Client: The target is an AAA family ATPase from Pseudomonadota: MVLRNPWRCGKTEMKKQMASNDNDPGPRLGKVNEYLERNFPDFFAEARFHVGDDDYFLYSRFGQYLARSIEQRRAPRSKIYRGFTVLNKMARMSRKDPAVRRMLVSGPLEHLIDAPKARALAMKRLSPVAQGYLESLCE

The starting nanobody is: DVQLQASGGGSVQAGGSLRLSCVASQNIFRISLSGWYRQVPGSQRERVALIFRRSTDYAGSVEGRFTISRDNAKNSIYLQMNNLKPEDSAVYYCRADYGGDYWGQGTQVTVSS

Consultant: Every structure and binding change here is a computational prediction, not an observation.

Client: In the first trial, are the binder substitutions S to A at position 55 and D to A at position 57 favourable for binding?

Consultant: No, they are predicted to be unfavourable. S55 hydrogen-bonds to target S106 and E110, while D57 lies against target Y56 and forms a salt bridge with target R102. Alanine's side chain makes neither kind of bond, but the variant has no reliable pose, and neither substitution can be blamed alone. The start remains the parent sequence, which only an improvement replaces.

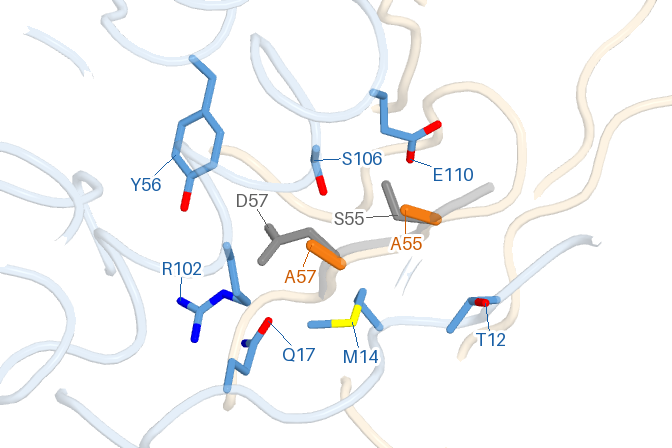
S to A at position 55 and D to A at position 57, overlaid near target Y56, R102, S106 and E110, with old side chains gray, new ones orange and target residues blue. Here and below, any dashes link polar atoms that lie close in one sampled model; only those that persist from model to model count as bonds in the text.

Client: What is the verdict on G to E at position 100: tighter, looser or the same?

Consultant: Looser, as modelled. G100 only grazes target R61, and the glutamate variant cannot be placed with confidence, so the contacts leave this unexplained.

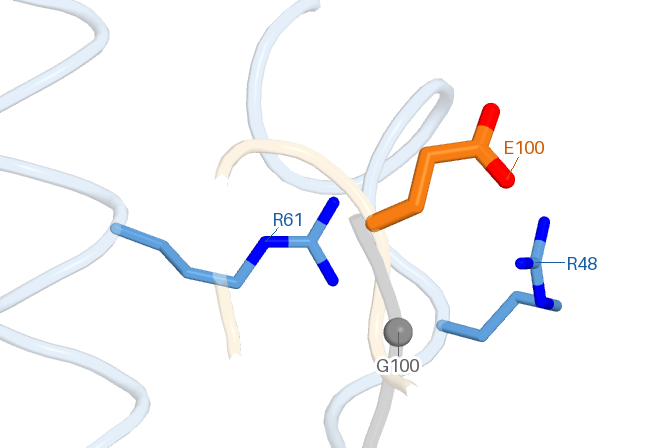
G to E at position 100, with target R48 and R61.

Client: With D to I at position 57, is binding tightened or loosened?

Consultant: Tightened, the prediction says. Isoleucine gives up the salt bridge to target R102 but rests against target Y56 and N23. Binder R47 also gains a salt bridge to target D54, and binder L50 meets target F57. A branched hydrocarbon probably suits the neighbouring tyrosine ring better than a charge does. This becomes the parent sequence.

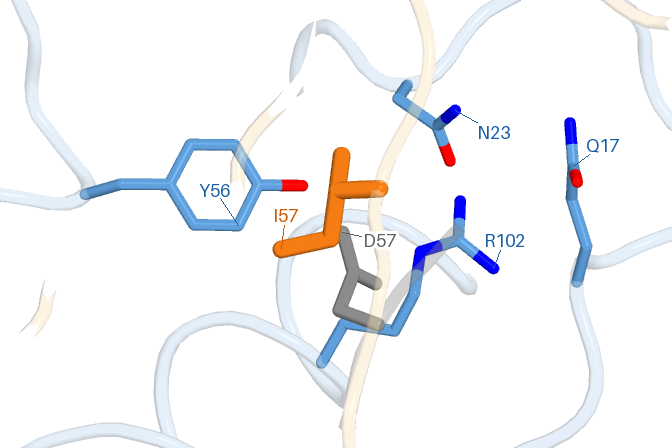
D to I at position 57, with target N23, Y56 and R102.

Client: What do D to A at position 97 and D to P at position 101 do to affinity?

Consultant: They sharply reduce predicted affinity, leaving no dependable pose. D97 touches target F57 and pairs with target R61, whereas D101 only brushes the target. Losing that charge pair is a plausible cause, though proline could also distort the binder's CDR3 loop.

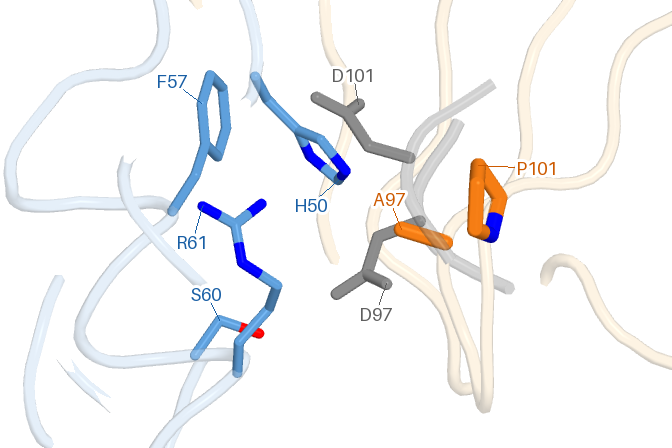
D to A at position 97 and D to P at position 101, with target H50, F57 and R61.

Client: Would I regret ordering R to N at position 54 with R to L at position 95?

Consultant: Probably; computed binding gets far worse, and the pose is uncertain. In the parent sequence, R54 hardly reaches target T12, while R95 pairs with target D53 and lies against target F57. Leucine cannot supply that positive charge, which may matter, but the trial does not separate the substitutions.

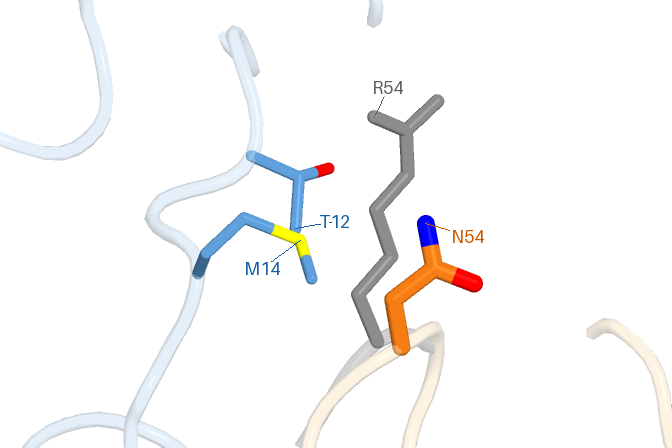
R to N at position 54, overlaid near target T12 and M14.

Client: After F to H at position 52 and R to H at position 95, does the nanobody bind more or less avidly?

Consultant: Much less avidly, by prediction. F52 sits against target S106 and E110; H52 keeps the latter contact, touches target H111 and hydrogen-bonds to the S106 backbone. H95 still meets target F57 but loses the salt bridge to target D53, and binder S55 and G60 each lose a hydrogen bond. Histidine, shorter and mostly neutral, may be a poor replacement for arginine beside an acidic patch.

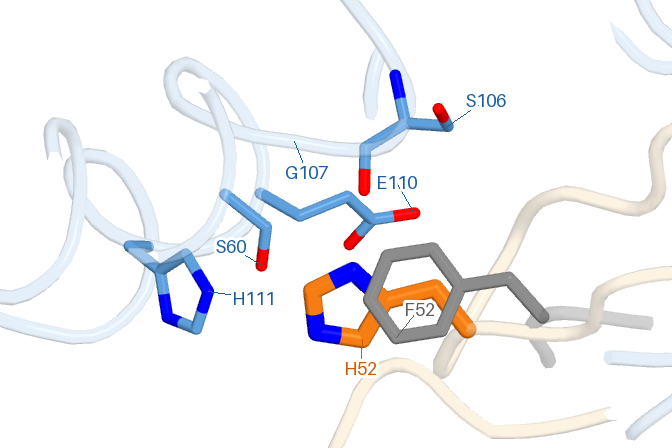
F to H at position 52, with target S106, E110 and H111.

Client: Is L to E at position 33 a favourable substitution?

Consultant: No, it is modelled as strongly unfavourable, with no trustworthy pose. L33, in CDR1, nestles against target Y56 and F57. Glutamate there would presumably have to shed water beside aromatic rings that offer its charge little in return.

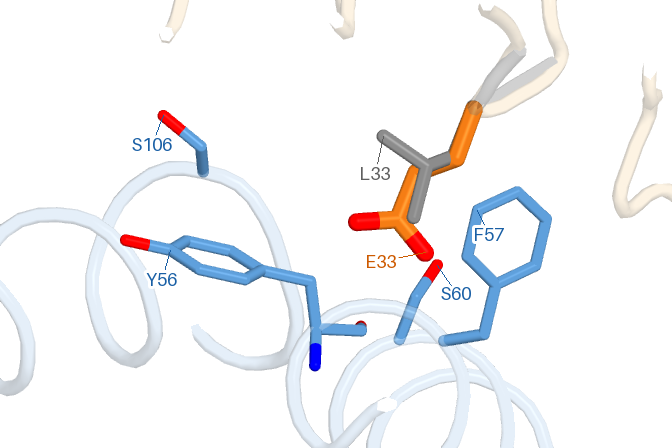
L to E at position 33, overlaid near target Y56 and F57.

Client: Your verdict on F to R at position 52: tighter, looser or the same?

Consultant: About the same in the prediction, so the parent sequence stays. Arginine trades phenylalanine's packing against target S106 and E110 for salt bridges to target E110 and D114 and a hydrogen bond to target H111. Binder S55 and G60 lose hydrogen bonds, however. Those losses, and the cost of stripping water from charges, may cancel the gains.

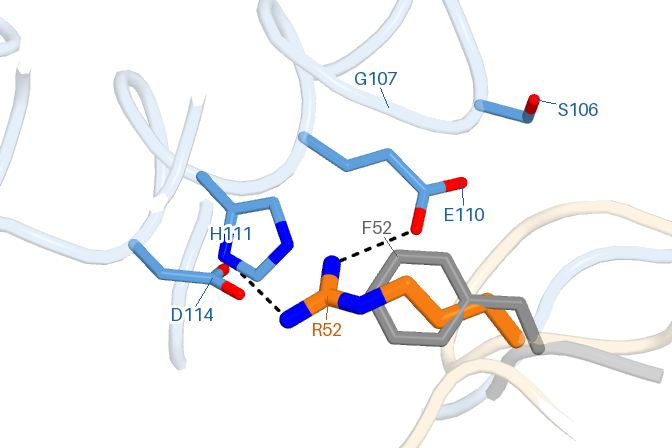
F to R at position 52, with target E110, H111 and D114.

Client: With Y to L at position 58 and D to H at position 97, is binding tightened or loosened?

Consultant: Greatly loosened, as computed, and no pose is convincing. Y58 bonds to target N23 through its own backbone, which leucine could in principle preserve. Histidine removes the negative charge facing target R61, making position 97 the likelier, though unproven, cause.

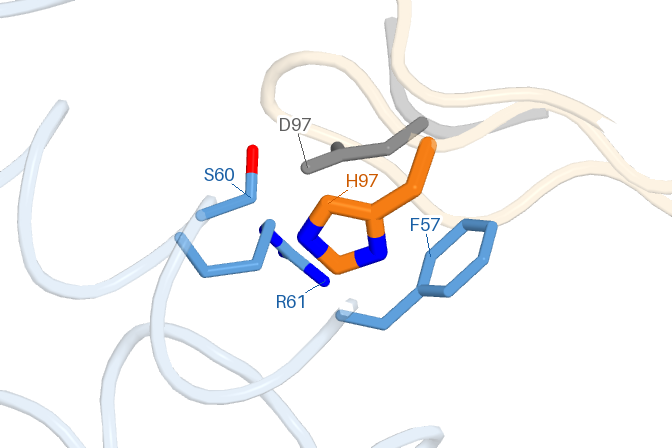
D to H at position 97, overlaid near target F57 and R61.

Client: What do I to S at position 31 and F to Q at position 52 do to affinity?

Consultant: They raise predicted affinity, and both enter the parent sequence. I31 has no steady contact, and S31 merely skims target H111. Q52 keeps phenylalanine's contact with target E110 and adds hydrogen bonds to the target's S60, H111 and S106 backbone. An amide both donates and accepts hydrogen bonds, which seems to suit this polar patch, although serine may contribute.

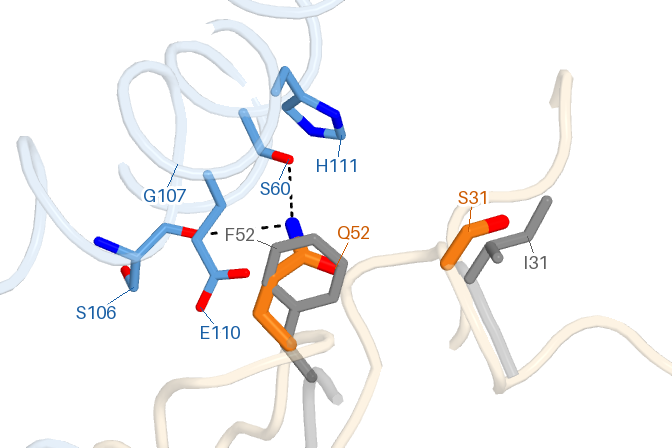
I to S at position 31 and F to Q at position 52, with target S60, S106 and H111.

Client: Is Q to L at position 52 with S to R at position 55 something I'd regret ordering?

Consultant: Probably; expected binding falls steeply. Leucine touches target S106 but loses glutamine's hydrogen bonds. S55 holds target E110 through side chain and backbone, whereas R55 makes a backbone bond to target Q17 instead. Binder R54 also loses its bonds to E110, suggesting that the CDR2 polar network comes apart.

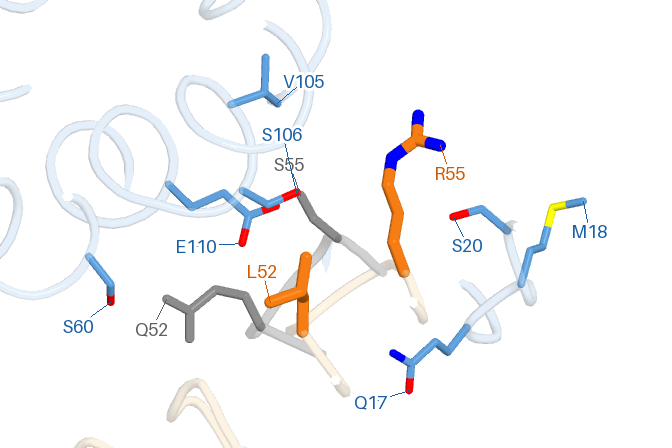
Q to L at position 52 and S to R at position 55, with target Q17, S106 and E110.

Client: After L to W at position 33, is binding more or less avid?

Consultant: Far less avid, in the model. Tryptophan still meets target Y56 and F57, but touches target S106 in place of S60. Binder Q52 loses its hold on target S60 and E110, and binder R54 its backbone bond to E110. The larger ring probably crowds its neighbours.

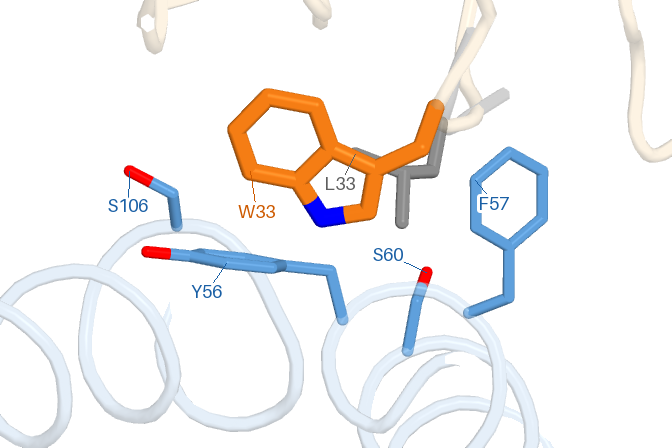
L to W at position 33, with target Y56, F57, S60 and S106.

Client: Are Q to F at position 52 and I to E at position 57 favourable together?

Consultant: No, the prediction is very unfavourable. Phenylalanine keeps the contact with target E110 but none of glutamine's hydrogen bonds. I57 lies against target Y56, R102 and S106; glutamate bonds to the first two and leaves the third. Both substitutions return to roughly the starting chemistry, and the restored salt bridge to R102 apparently cannot compensate.

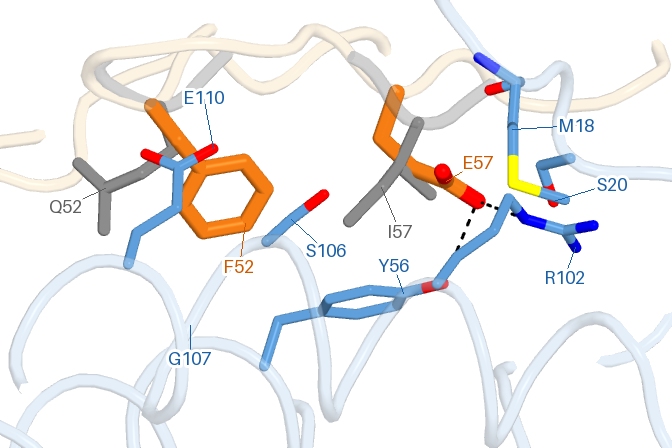
Q to F at position 52 and I to E at position 57, with target Y56, R102 and E110.

Client: Tighter, looser or the same for L to V at position 33 with I to Y at position 57?

Consultant: Much looser, by computation. The shorter valine no longer reaches target Y56, while tyrosine touches that residue but loses target R102 and S106. Shape seems to matter as well as hydrophobicity, though either substitution could dominate.

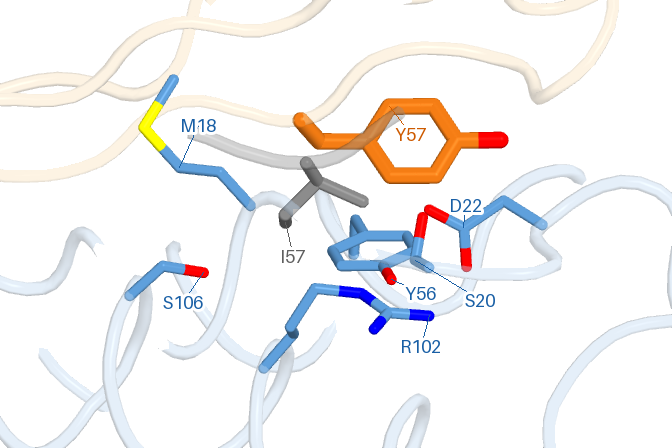
I to Y at position 57, with target Y56, R102 and S106.

Client: With T to D at position 56 and G to E at position 100, is binding tightened or loosened?

Consultant: Tightened, according to the model, so both join the parent sequence. T56 only brushes target Q17 and M18, and D56 has no steady contact. E100 hydrogen-bonds to target H50, and the backbones of binder Y58 and G99 gain bonds to target N23 and R61, although binder Q52 loses target S60. Since E100 alone fares worse on the starting sequence, its effect probably depends on D56 or the intervening substitutions.

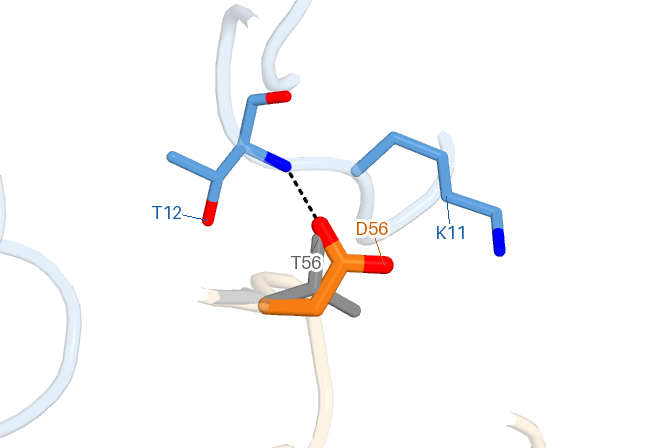
T to D at position 56, with the binders overlaid near target K11 and T12.

Client: What does L to Y at position 50 do to affinity?

Consultant: It greatly reduces modelled affinity. Both side chains touch target Y56 and F57, but the pose shifts: binder L33 leaves target Y56, and binder Y37 loses target D54 and F57. Tyrosine is probably too bulky here.

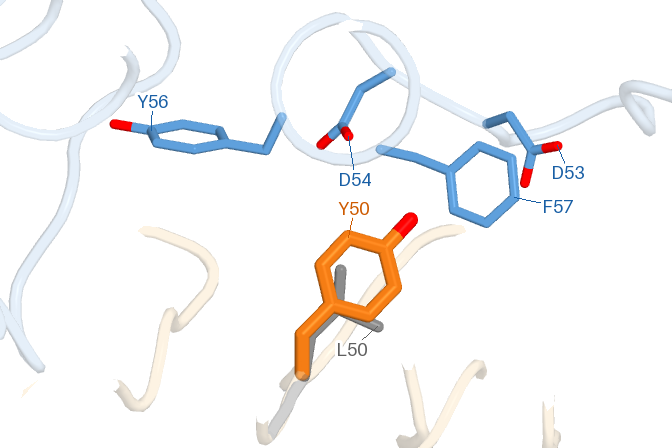
L to Y at position 50, with the binders overlaid near target D54, Y56 and F57.

Client: Would I regret ordering S to L at position 55 with D to N at position 97?

Consultant: Probably; predicted binding is far weaker, and the pose moves. Leucine exchanges serine's hydrogen bonds to target E110 for contacts with target M18, V105 and S106. Asparagine still touches target F57 and R61 but cannot form the salt bridge. Packing apparently does not replace those polar bonds.

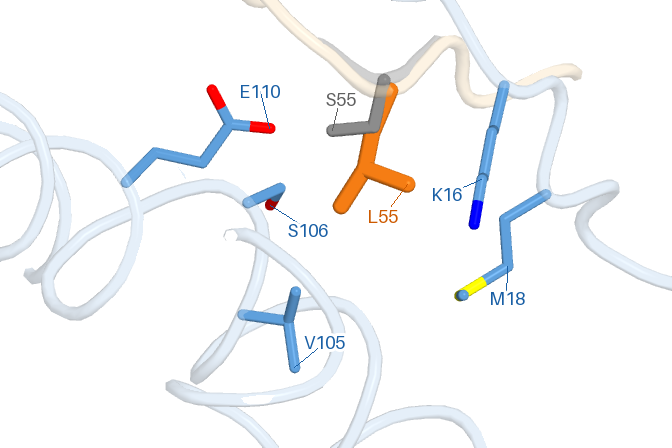
S to L at position 55, with the binders overlaid near target M18, V105, S106 and E110.

Client: Which design is best overall?

Consultant: The one carrying S31, Q52, D56, I57 and E100, which has a confident pose and is predicted to bind far better than the start: DVQLQASGGGSVQAGGSLRLSCVASQNIFRSSLSGWYRQVPGSQRERVALIQRRSDIYAGSVEGRFTISRDNAKNSIYLQMNNLKPEDSAVYYCRADYGEDYWGQGTQVTVSS

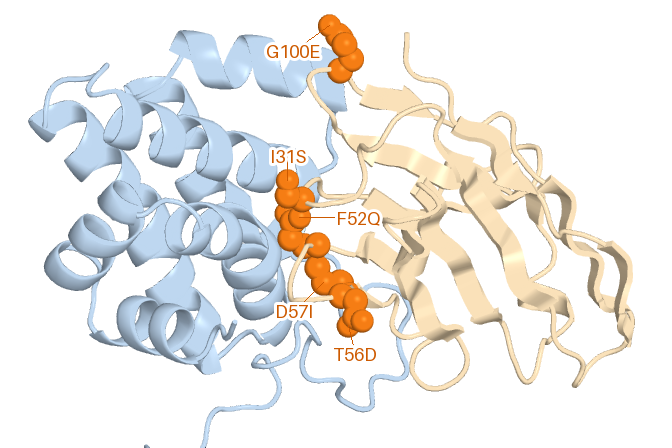
The whole final complex, with the target pale blue, the binder pale orange and side chains that differ from the start as orange spheres.

Client: What does this target want from a binder?

Consultant: The predictions favour medium-sized aliphatic side chains around target Y56 and F57: leucine at binder positions 33 and 50, and isoleucine at 57. In CDR2, they favour the hydrogen bonding of Q52 and S55 to the target helix bearing S106, E110 and H111, while binder R53 and R54 pair with target D114.

They also favour complementary charges, with binder R47 and R95 facing target D54, and binder D97 facing target R61. The evidence for positions 54, 55, 95 and 97 comes from paired substitutions, and that for 47 and 53 from contacts alone. Binder D56 and E100 are supported only together.

They argue against charge at binder position 33, bulky rings at 33 or 50, and giving up the polar bonds at 55, 95 or 97. An added salt bridge is no sure gain when neighbouring contacts are lost.